# Redesigning a Nanobody Interface, One Variant at a Time

The target is a DUF2188 domain-containing protein from Candidatus Peregrinibacteria.

Target sequence: MWFKCTPQRFVSHRKHDDKWIVKLAGAQRAAAVTEKKVDAVDIGRDIARRNKEELVIKDMKGRIQQKDSYGHDPRNISG

Starting nanobody, numbered sequentially along the chain shown: DVQLQASGGGSVQAGGSLRLSCVASQNLPDNAVLGWYRQVPGSQRERVALIHFDFKKYAGSVEGRFTISRDNAKNSIYLQMNNLKPEDSAVYYCRANDDNSYWGQGTQVTVSS

Co-folded model of the target and the binder:
């Protein structure tokens, strides 16, 4: 049985303009572009939580620094 | 391309309040990531606040004092600035955070001791 992976939302550094981008794996356009990494991470987390994605944060060298899965949203559990 | 125009600046004594407004020239997408920025001459623009749907983020120096909000019907975002300090003096700009965004004219905020 094949299991599909959770969609991945990347936060990565774009070298030519020294910006940070938030982009879904395979997408052509970024969902957000920010000057600071921390802002891209916070926006990316918000999007990943809403869409039940995995947030993948890369460092300036393009290496994966952190992965956070948001397949479960506590607000969806509230009773 | 959408152009965003900031207004509502002025001079105020420390401890005072101002409310900035920013209106877009065209309808903003509901999912736009929007922000307020400020700049002192000779420095880079600094992010003051971001909004995306009900998600809001602030610079640490303004947290608890500034509130960003959005009115989609008016194509506008706002920045309520309370307990203003001289360090908040700057030109304030609003912008969409995407590849095609552009800096419009800002609005001057001046806070006296």
């Amino acid at each position: 049985m094949w299991f599909k992976c959770t969609p991945q939302r990347f936060v990565s550094h774009r070298k030519h303009d020294d910006k940070w981008i938030v982009k879904l794996a395979g997408a052509q356009r970024a969902a957000a572009v920010t000057e600071k990494k921390v802002d891209a991470v916070d926006i990316g987390r918000d999007i990943a939580r809403r869409n039940k994605e995995e947030l993948v944060i890369k460092d300036m060298k393009g290496r994966i620094q952190q992965k956070d899965s948001y397949g479960h949203d506590p607000r969806n559990i509230s009773g | 391309d959408v152009q965003l125009q900031a207004s509502g600046g002025g001079s105020v004594q420390a401890g005072g309040s101002l409310r900035l407004s920013c209106v877009a020239s065209q309808n903003l997408p509901d999912n736009a990531v929007l922000g307020w920025y400020r700049q002192v001459p000779g420095s880079q623009r600094e992010r003051v606040a971001l909004i995306h749907f009900d998600f809001k983020k602030y610079a640490g120096s303004v947290e608890g004092r500034f509130t960003i909000s959005r009115d989609n019907a008016k194509n506008s975002i706002y920045l309520q600035m309370n307990n203003l300090k001289p360090e908040d003096s700057a030109v304030y700009y609003c912008r969409a955070n995407d590849d095609n965004s552009y800096w419009g004219q800002g609005t001057q905020v001046t806070v006296s001791s």

Every structure and every binding outcome below was computed, not measured, so read each as a prediction.

## CDR2 and CDR3 against target D39, V33 and E35

The first variant carried one replacement, N97K, in CDR3. In the starting design, N97 held a hydrogen bond between its own backbone and the backbone of target V33. The replacement put a long, positively charged side chain at that point.

Under N97K, the interface with the target was predicted to become weaker, so the starting design remained the running best. The model did not settle on a reliable placement for K97. Since the original bond used only backbone atoms, the contacts do not explain the result; a long, charged side chain may simply have been a poor fit here.

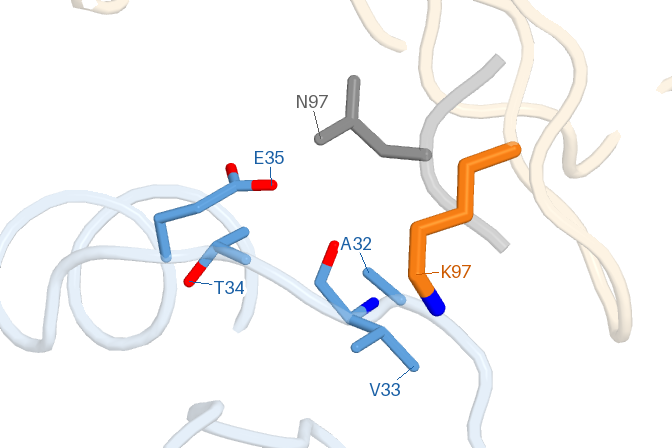
N97K, with the old side chain in gray, the new one in orange and target residues A32, V33, T34 and E35 in blue; the variant is laid onto the earlier design's pose. Dashes in these pictures mark polar contacts in a single prediction; some don't hold up in repeat predictions, and the text doesn't count them.

The next variant combined L50V in CDR2 with R95S in CDR3. L50 packed against target D39 and I43, while R95 formed a salt bridge with target E35. One replacement trimmed a hydrophobic side chain, and the other removed a positive charge.

Seemingly, this variant's predicted affinity for the target was lower than that of the running best, which stayed in place. Neither new residue had a dependable modelled position. Serine cannot form a salt bridge with E35, which is a likely part of the cost, but the pair was tested together and the shares cannot be separated.

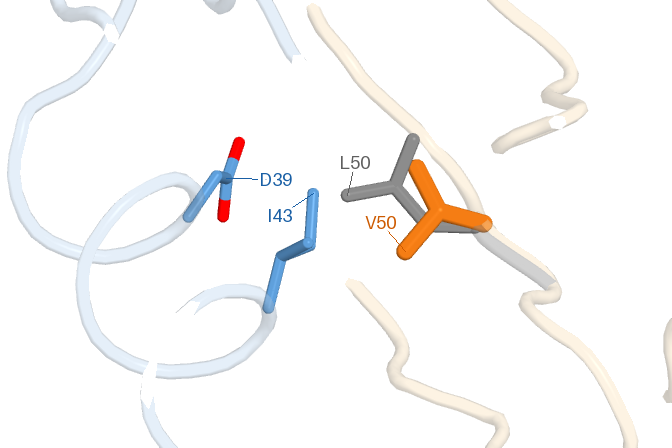
L50V near target residues D39 and I43, with the variant laid onto the earlier design's pose.

F53S changed a single CDR2 residue. F53 lay against target R50, and the replacement exchanged a large aromatic ring for a small polar side chain.

F53S was predicted to render the binder about as potent at binding the target as the running best, and it was not carried forward. S53 only grazed R50. The likely reading is that the aromatic contact with R50 had contributed little.

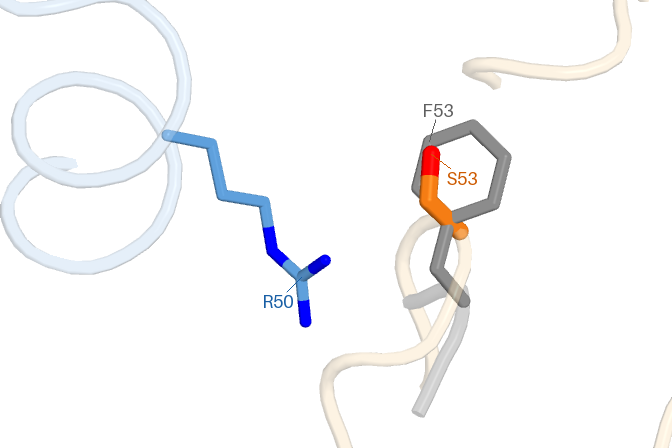
F53S beside target residue R50.

Another variant paired L50D in CDR2 with N97R in CDR3. As before, L50 packed on target D39 and I43, and N97 made its backbone hydrogen bond with target V33. The replacements introduced a negative charge at position 50 and a positive one at position 97.

Our calculations indicated that L50D with N97R disfavored complex formation with the target, and the running best was unchanged. The model gave no trustworthy placement for either residue. Aspartate at position 50 would probably have been repelled by the like charge of D39, though this test does not separate its effect from that of R97.

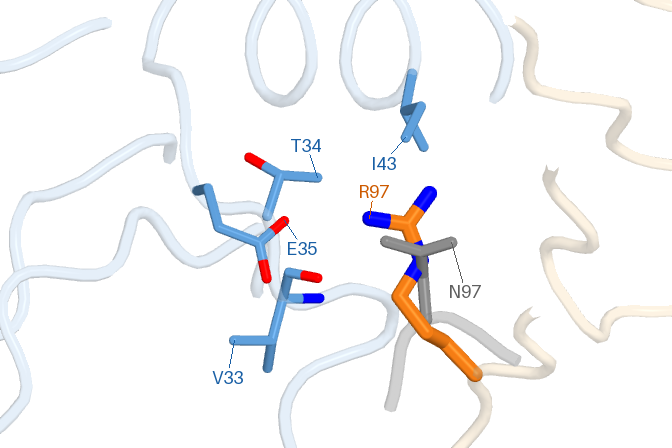
N97R near target residues V33, T34, E35 and I43, with the variant laid onto the earlier design's pose.

## CDR1, and the charged contacts with target R50 and R14

V33M in CDR1 was tried together with N100Y in CDR3. The binder's V33 packed on target A32 and I43, whereas N100 had no lasting contact with the target. Both new side chains were larger than the old ones.

Under V33M and N100Y, the interface with the target was predicted to become weaker, and the running best stood. Neither residue could be placed with confidence. The added bulk may have been hard to accommodate, but the contacts do not show which replacement was responsible.

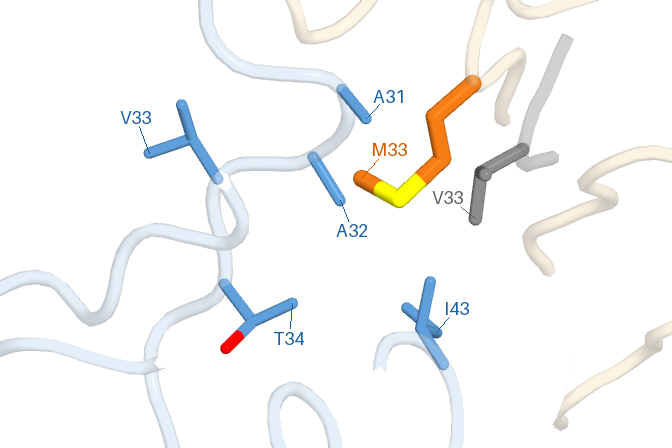
V33M near target residues A31, A32, V33, T34 and I43.

D54E, in CDR2, kept the negative charge and lengthened the side chain. D54 formed a salt bridge with target R50.

Seemingly, the D54E variant's predicted affinity for the target was about the same as that of the running best, so D54 was retained. E54 had only slight contact with R50. As with F53S, a contact with R50 faded at little predicted cost, which suggests that this arginine was not a major anchor.

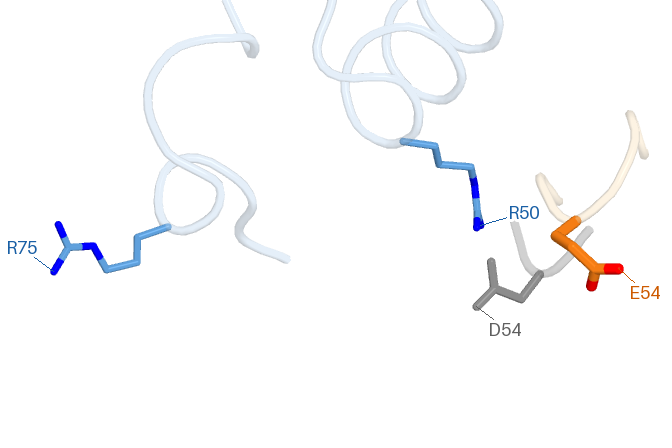
D54E near target residues R50 and R75.

D54S in CDR2 was then combined with N97K in CDR3. The first removed the negative charge that paired with target R50; the second altered the residue whose backbone was bonded to target V33.

The pair was predicted to render the binder less potent at binding the target than the running best, which was kept. No reliable placement emerged for S54 or K97. N97K had already been predicted to weaken binding by itself, so it probably accounted for at least part of this result. The effect of D54S remained unknown.

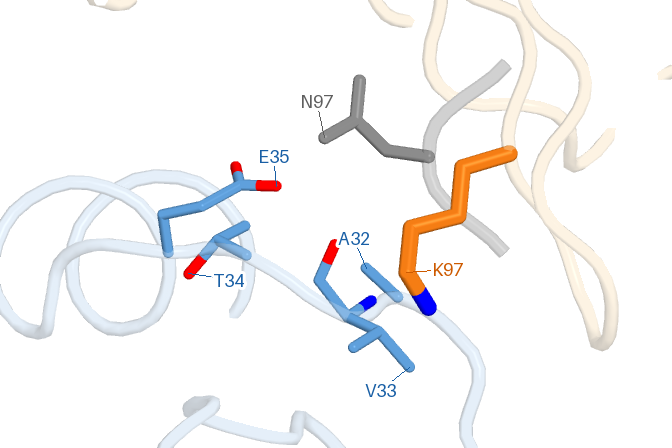
N97K near target residues A32, V33, T34 and E35, with the variant laid onto the earlier design's pose.

The following variant joined V33D in CDR1 with D99E in CDR3. The binder's V33 packed on target A32 and I43, and D99 formed a salt bridge with target R14. One replacement put a charge in place of a hydrophobic side chain; the other preserved the charge and added length.

Our calculations indicated that V33D with D99E disfavored complex formation with the target, leaving the running best as it was. The modelled positions of D33 and E99 were both uncertain. A charged side chain is a poor partner for hydrophobic A32 and I43, a plausible reason for the decline.

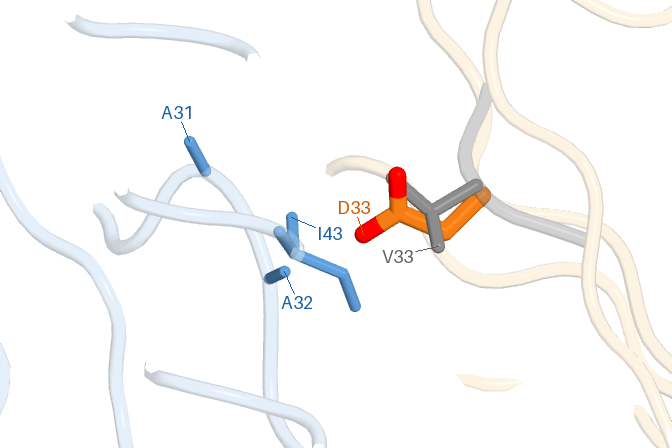
V33D near target residues A31, A32 and I43, with the variant laid onto the earlier design's pose.

D99E was also tested alone. The starting point was again D99 in CDR3, paired with target R14, and the replacement was the slightly longer glutamate.

Under D99E, the interface with the target was predicted to become stronger, and E99 was carried forward into a new running best. The salt bridge with R14 remained. The extra length may have suited the pairing better, although the contact itself looked the same in kind. The comparison also points to V33D as the likely burden in the preceding pair.

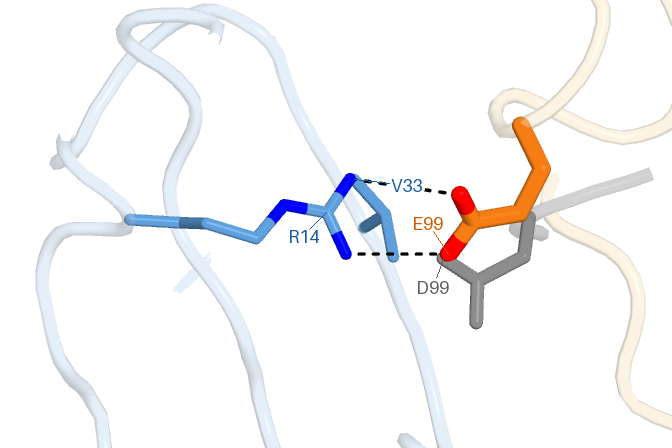
D99E near target residues R14 and V33.

## CDR1, CDR2 and CDR3 against target residues 30 to 35 and D39

With E99 in place, N31T in CDR1 was combined with L50N in CDR2. In this running best, N31 lightly touched target A30 and A31, and L50 packed on target D39. Position 31 stayed polar, while position 50 changed from hydrophobic to polar.

Seemingly, the N31T and L50N variant's predicted affinity for the target was lower than that of the running best, which was kept. Neither T31 nor N50 had a confident placement. The loss of hydrophobic bulk at position 50 may have mattered, but the variant does not isolate it.

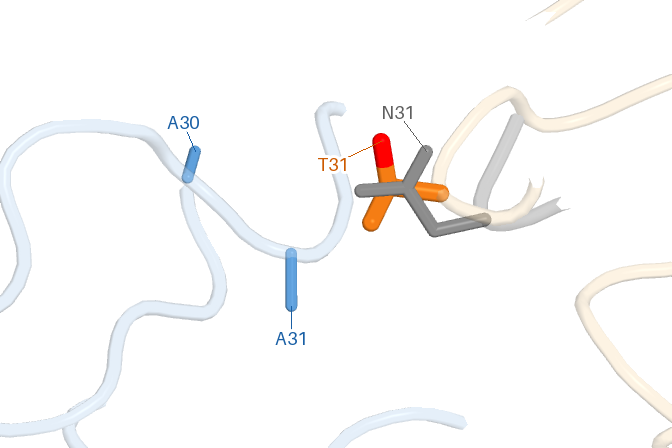
N31T near target residues A30 and A31, with the variant laid onto the earlier design's pose.

D54N in CDR2 was paired with N97L in CDR3. By this stage D54 barely met target R50, and N97 had no steady contact with the target. The replacements removed a charge at position 54 and introduced a hydrophobic side chain at position 97.

This pair was predicted to render the binder much more potent at binding the target than the running best, and both replacements were carried forward. N54 had no lasting contact, while L97 packed on target K19, V33 and T34. That new hydrophobic contact is the likelier source of the predicted gain, but D54N was never tested separately.

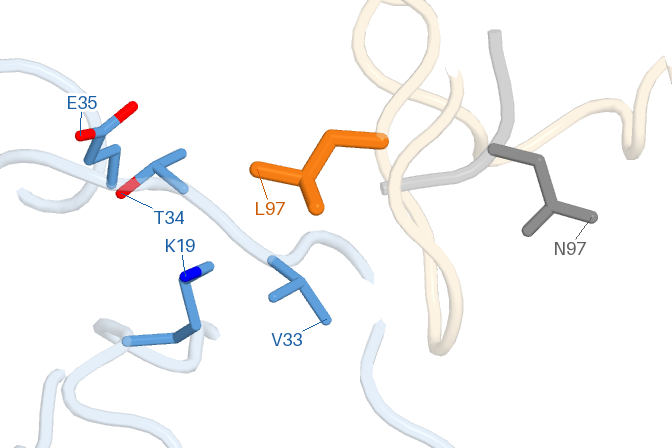
N97L near target residues K19, V33, T34 and E35.

R95V changed one CDR3 residue. R95 formed a salt bridge with target E35, although it also lay near the like charge of target K19. Valine removed both the attraction and the repulsion.

Our calculations indicated that R95V strongly disfavored complex formation with the target, and R95 was retained. V95 had no steady contact, and the whole binding pose shifted. R45 formed a new salt bridge with E35, Y37 formed a hydrogen bond with D39, and R47 packed on D39. In exchange, contacts from N31, V33 and L50 of the binder were lost. Losing the charge opposite E35 was probably costly, and the new contacts did not make up for it.

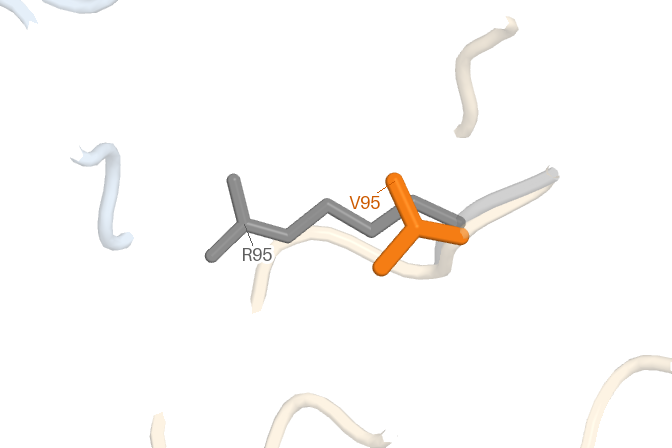
R95V, with the old binder laid onto the new pose; no target residue is close enough to be drawn.

H52F in CDR2 was combined with L97F in CDR3. H52 made a hydrogen bond to the backbone of target A31 and packed on A32 and I43. L97 packed on target K19, V33 and T34. Both replacements introduced an aromatic phenylalanine.

Under H52F and L97F, the interface with the target was predicted to become much weaker, so the running best held. F52 still packed on A32 and I43 and added I47; F97 kept its neighbors and added E35. However, the hydrogen bonds from H52 to A31 and from N31 to A30 disappeared, as did the packing of the binder's V33 on A32. Those losses may have outweighed the added hydrophobic contact, but the two replacements cannot be judged separately.

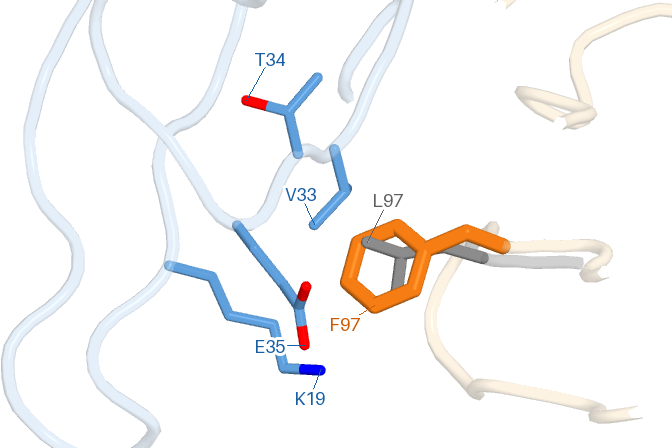
L97F near target residues K19, V33, T34 and E35.

F55W in CDR2 was also tested with L97F in CDR3. F55 packed on target D42, I43 and D46, and L97 on K19, V33 and T34. Each position received a larger aromatic side chain.

Seemingly, the F55W and L97F variant's predicted affinity for the target was far lower than that of the running best, which did not change. The model could not place W55 or F97 reliably. Excess bulk is a reasonable suspicion, with the blame unassigned between the two.

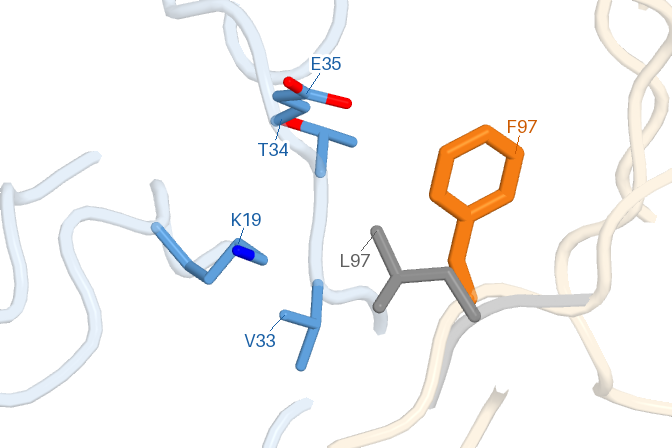
L97F near target residues K19, V33, T34 and E35, with the variant laid onto the earlier design's pose.

L34P in CDR1 was joined with L97V in CDR3. L34 had no steady target contact, while L97 packed on K19, V33 and T34. Valine kept position 97 hydrophobic but made it smaller.

The pair was predicted to render the binder less potent at binding the target than the running best, and neither replacement was adopted. P34 made no steady contact. V97 kept the packing of L97 and also reached E35. Meanwhile, N31 lost its side-chain hydrogen bond to the backbone of A30 and gained a backbone-to-backbone bond with target V33. The contacts at position 97 do not explain the decline; the change at N31 may have contributed.

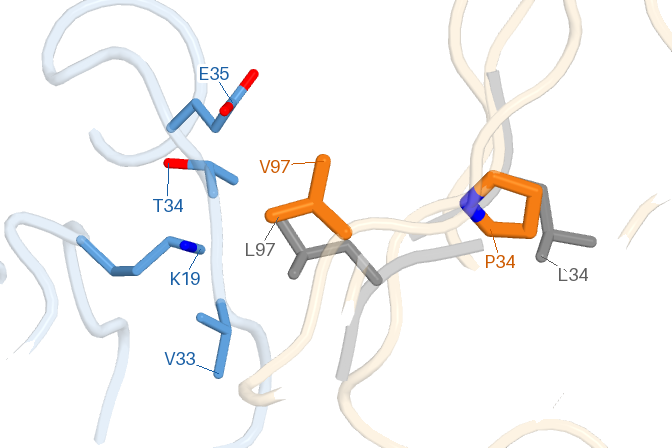
L97V and L34P, with target residues K19, V33, T34 and E35.

## The edges of CDR2 and CDR3, and target A30

K56R in CDR2 was tested with S101D in CDR3. Neither K56 nor S101 had a steady contact with the target. The first replacement preserved a positive charge, and the second added a negative one.

Our calculations indicated that K56R with S101D favored complex formation with the target, and both were carried forward. R56 still made no steady contact. D101 lay close to the like charge of target E35, which should not help by itself, while R95 now packed on E35 as well as pairing with it. The contacts therefore explain the predicted gain only in part, and neither replacement can claim it.

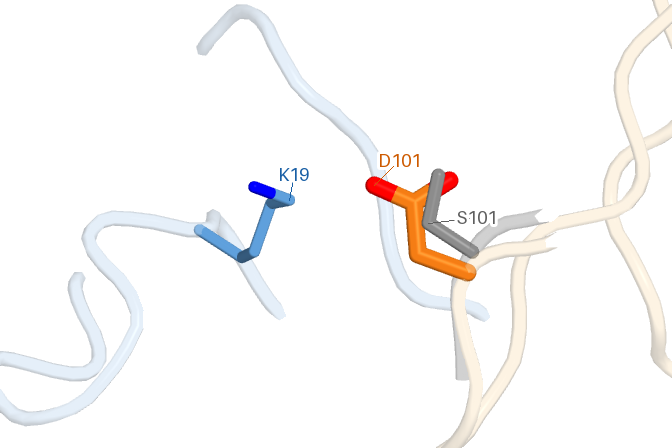
S101D near target residue K19.

N31T in CDR1 was combined with L97G in CDR3. N31 made a hydrogen bond to the backbone of target A30, and L97 packed on K19, V33 and T34. Glycine removed the side chain at position 97 altogether.

Under N31T and L97G, the interface with the target was predicted to become much weaker, and the running best was retained. T31 only brushed A31, and G97 only brushed target V33. New contacts appeared elsewhere: the binder's V33 packed on T34, L50 packed on I43, and R95 made a hydrogen bond to the backbone of target V33. These did not compensate, probably because the hydrophobic side chain at position 97 was gone, though the loss at N31 may also have counted.

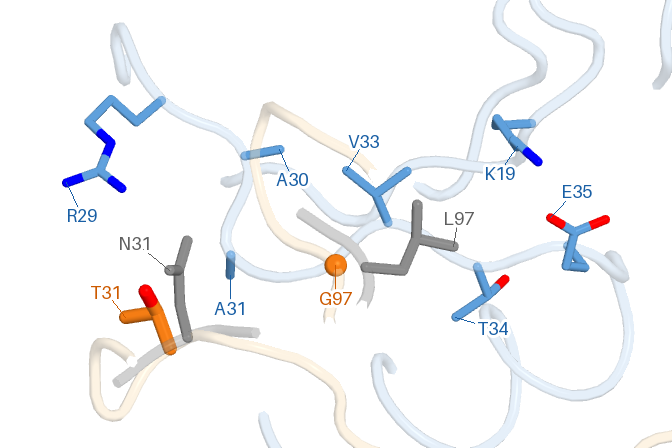
L97G and N31T, with target residues K19, R29, A30, A31, V33, T34 and E35.

The overall best was therefore the running best that carried D54N, K56R, N97L, D99E and S101D. Its binding was predicted to be much stronger than that of the starting design.

Final nanobody: DVQLQASGGGSVQAGGSLRLSCVASQNLPDNAVLGWYRQVPGSQRERVALIHFNFRKYAGSVEGRFTISRDNAKNSIYLQMNNLKPEDSAVYYCRALDENDYWGQGTQVTVSS

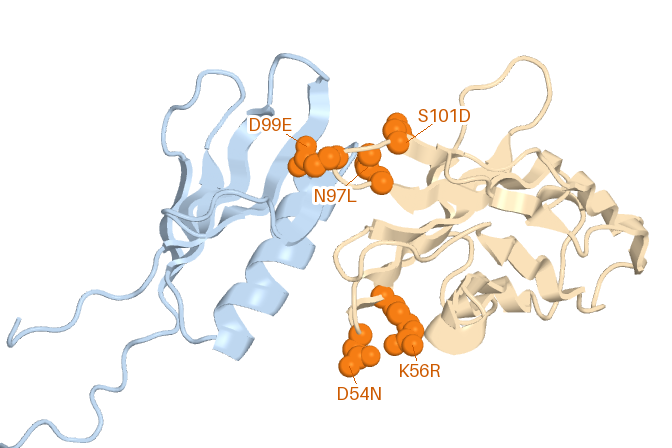
The whole final complex, with the target in pale blue, the binder in pale orange and the side chains that differ from the start shown as orange spheres.

## What this target wants from a binder

The predictions favor a CDR3 that combines charge with a hydrophobic contact. At position 95, they favor a positively charged residue opposite target E35: R95V alone was strongly disfavored, and R95S lost within a pair. At position 99, they favor a negative charge facing target R14, with glutamate preferred to aspartate in a direct test.

At position 97, they favor leucine against target K19, V33 and T34. Lysine was disfavored by itself, and arginine within a pair. Phenylalanine, valine and glycine also lost, but always alongside another replacement, so leucine's exact advantage is less certain.

In CDR1 and CDR2, the predictions lean toward keeping hydrophobic V33 near target A32 and I43, and L50 near D39. An acidic residue at position 33 looks especially unpromising. N31 and H52, which bond to the backbones of A30 and A31, and aromatic F55, near D42, I43 and D46, also appear worth keeping, though every replacement there came in a pair. R47 and K57 formed salt bridges with the acidic D39, and K57 also with D42; neither was varied, so preserving their positive charge is a cautious inference.

The predictions place less weight on contacts with target R50, since F53S and D54E each changed little. K56R and S101D are favored as a pair, with their separate roles unresolved. What to avoid, on this evidence, is giving up the charge at position 95, placing a positive charge at position 97, or assuming that a variant with more modelled contacts will also be predicted to bind more strongly.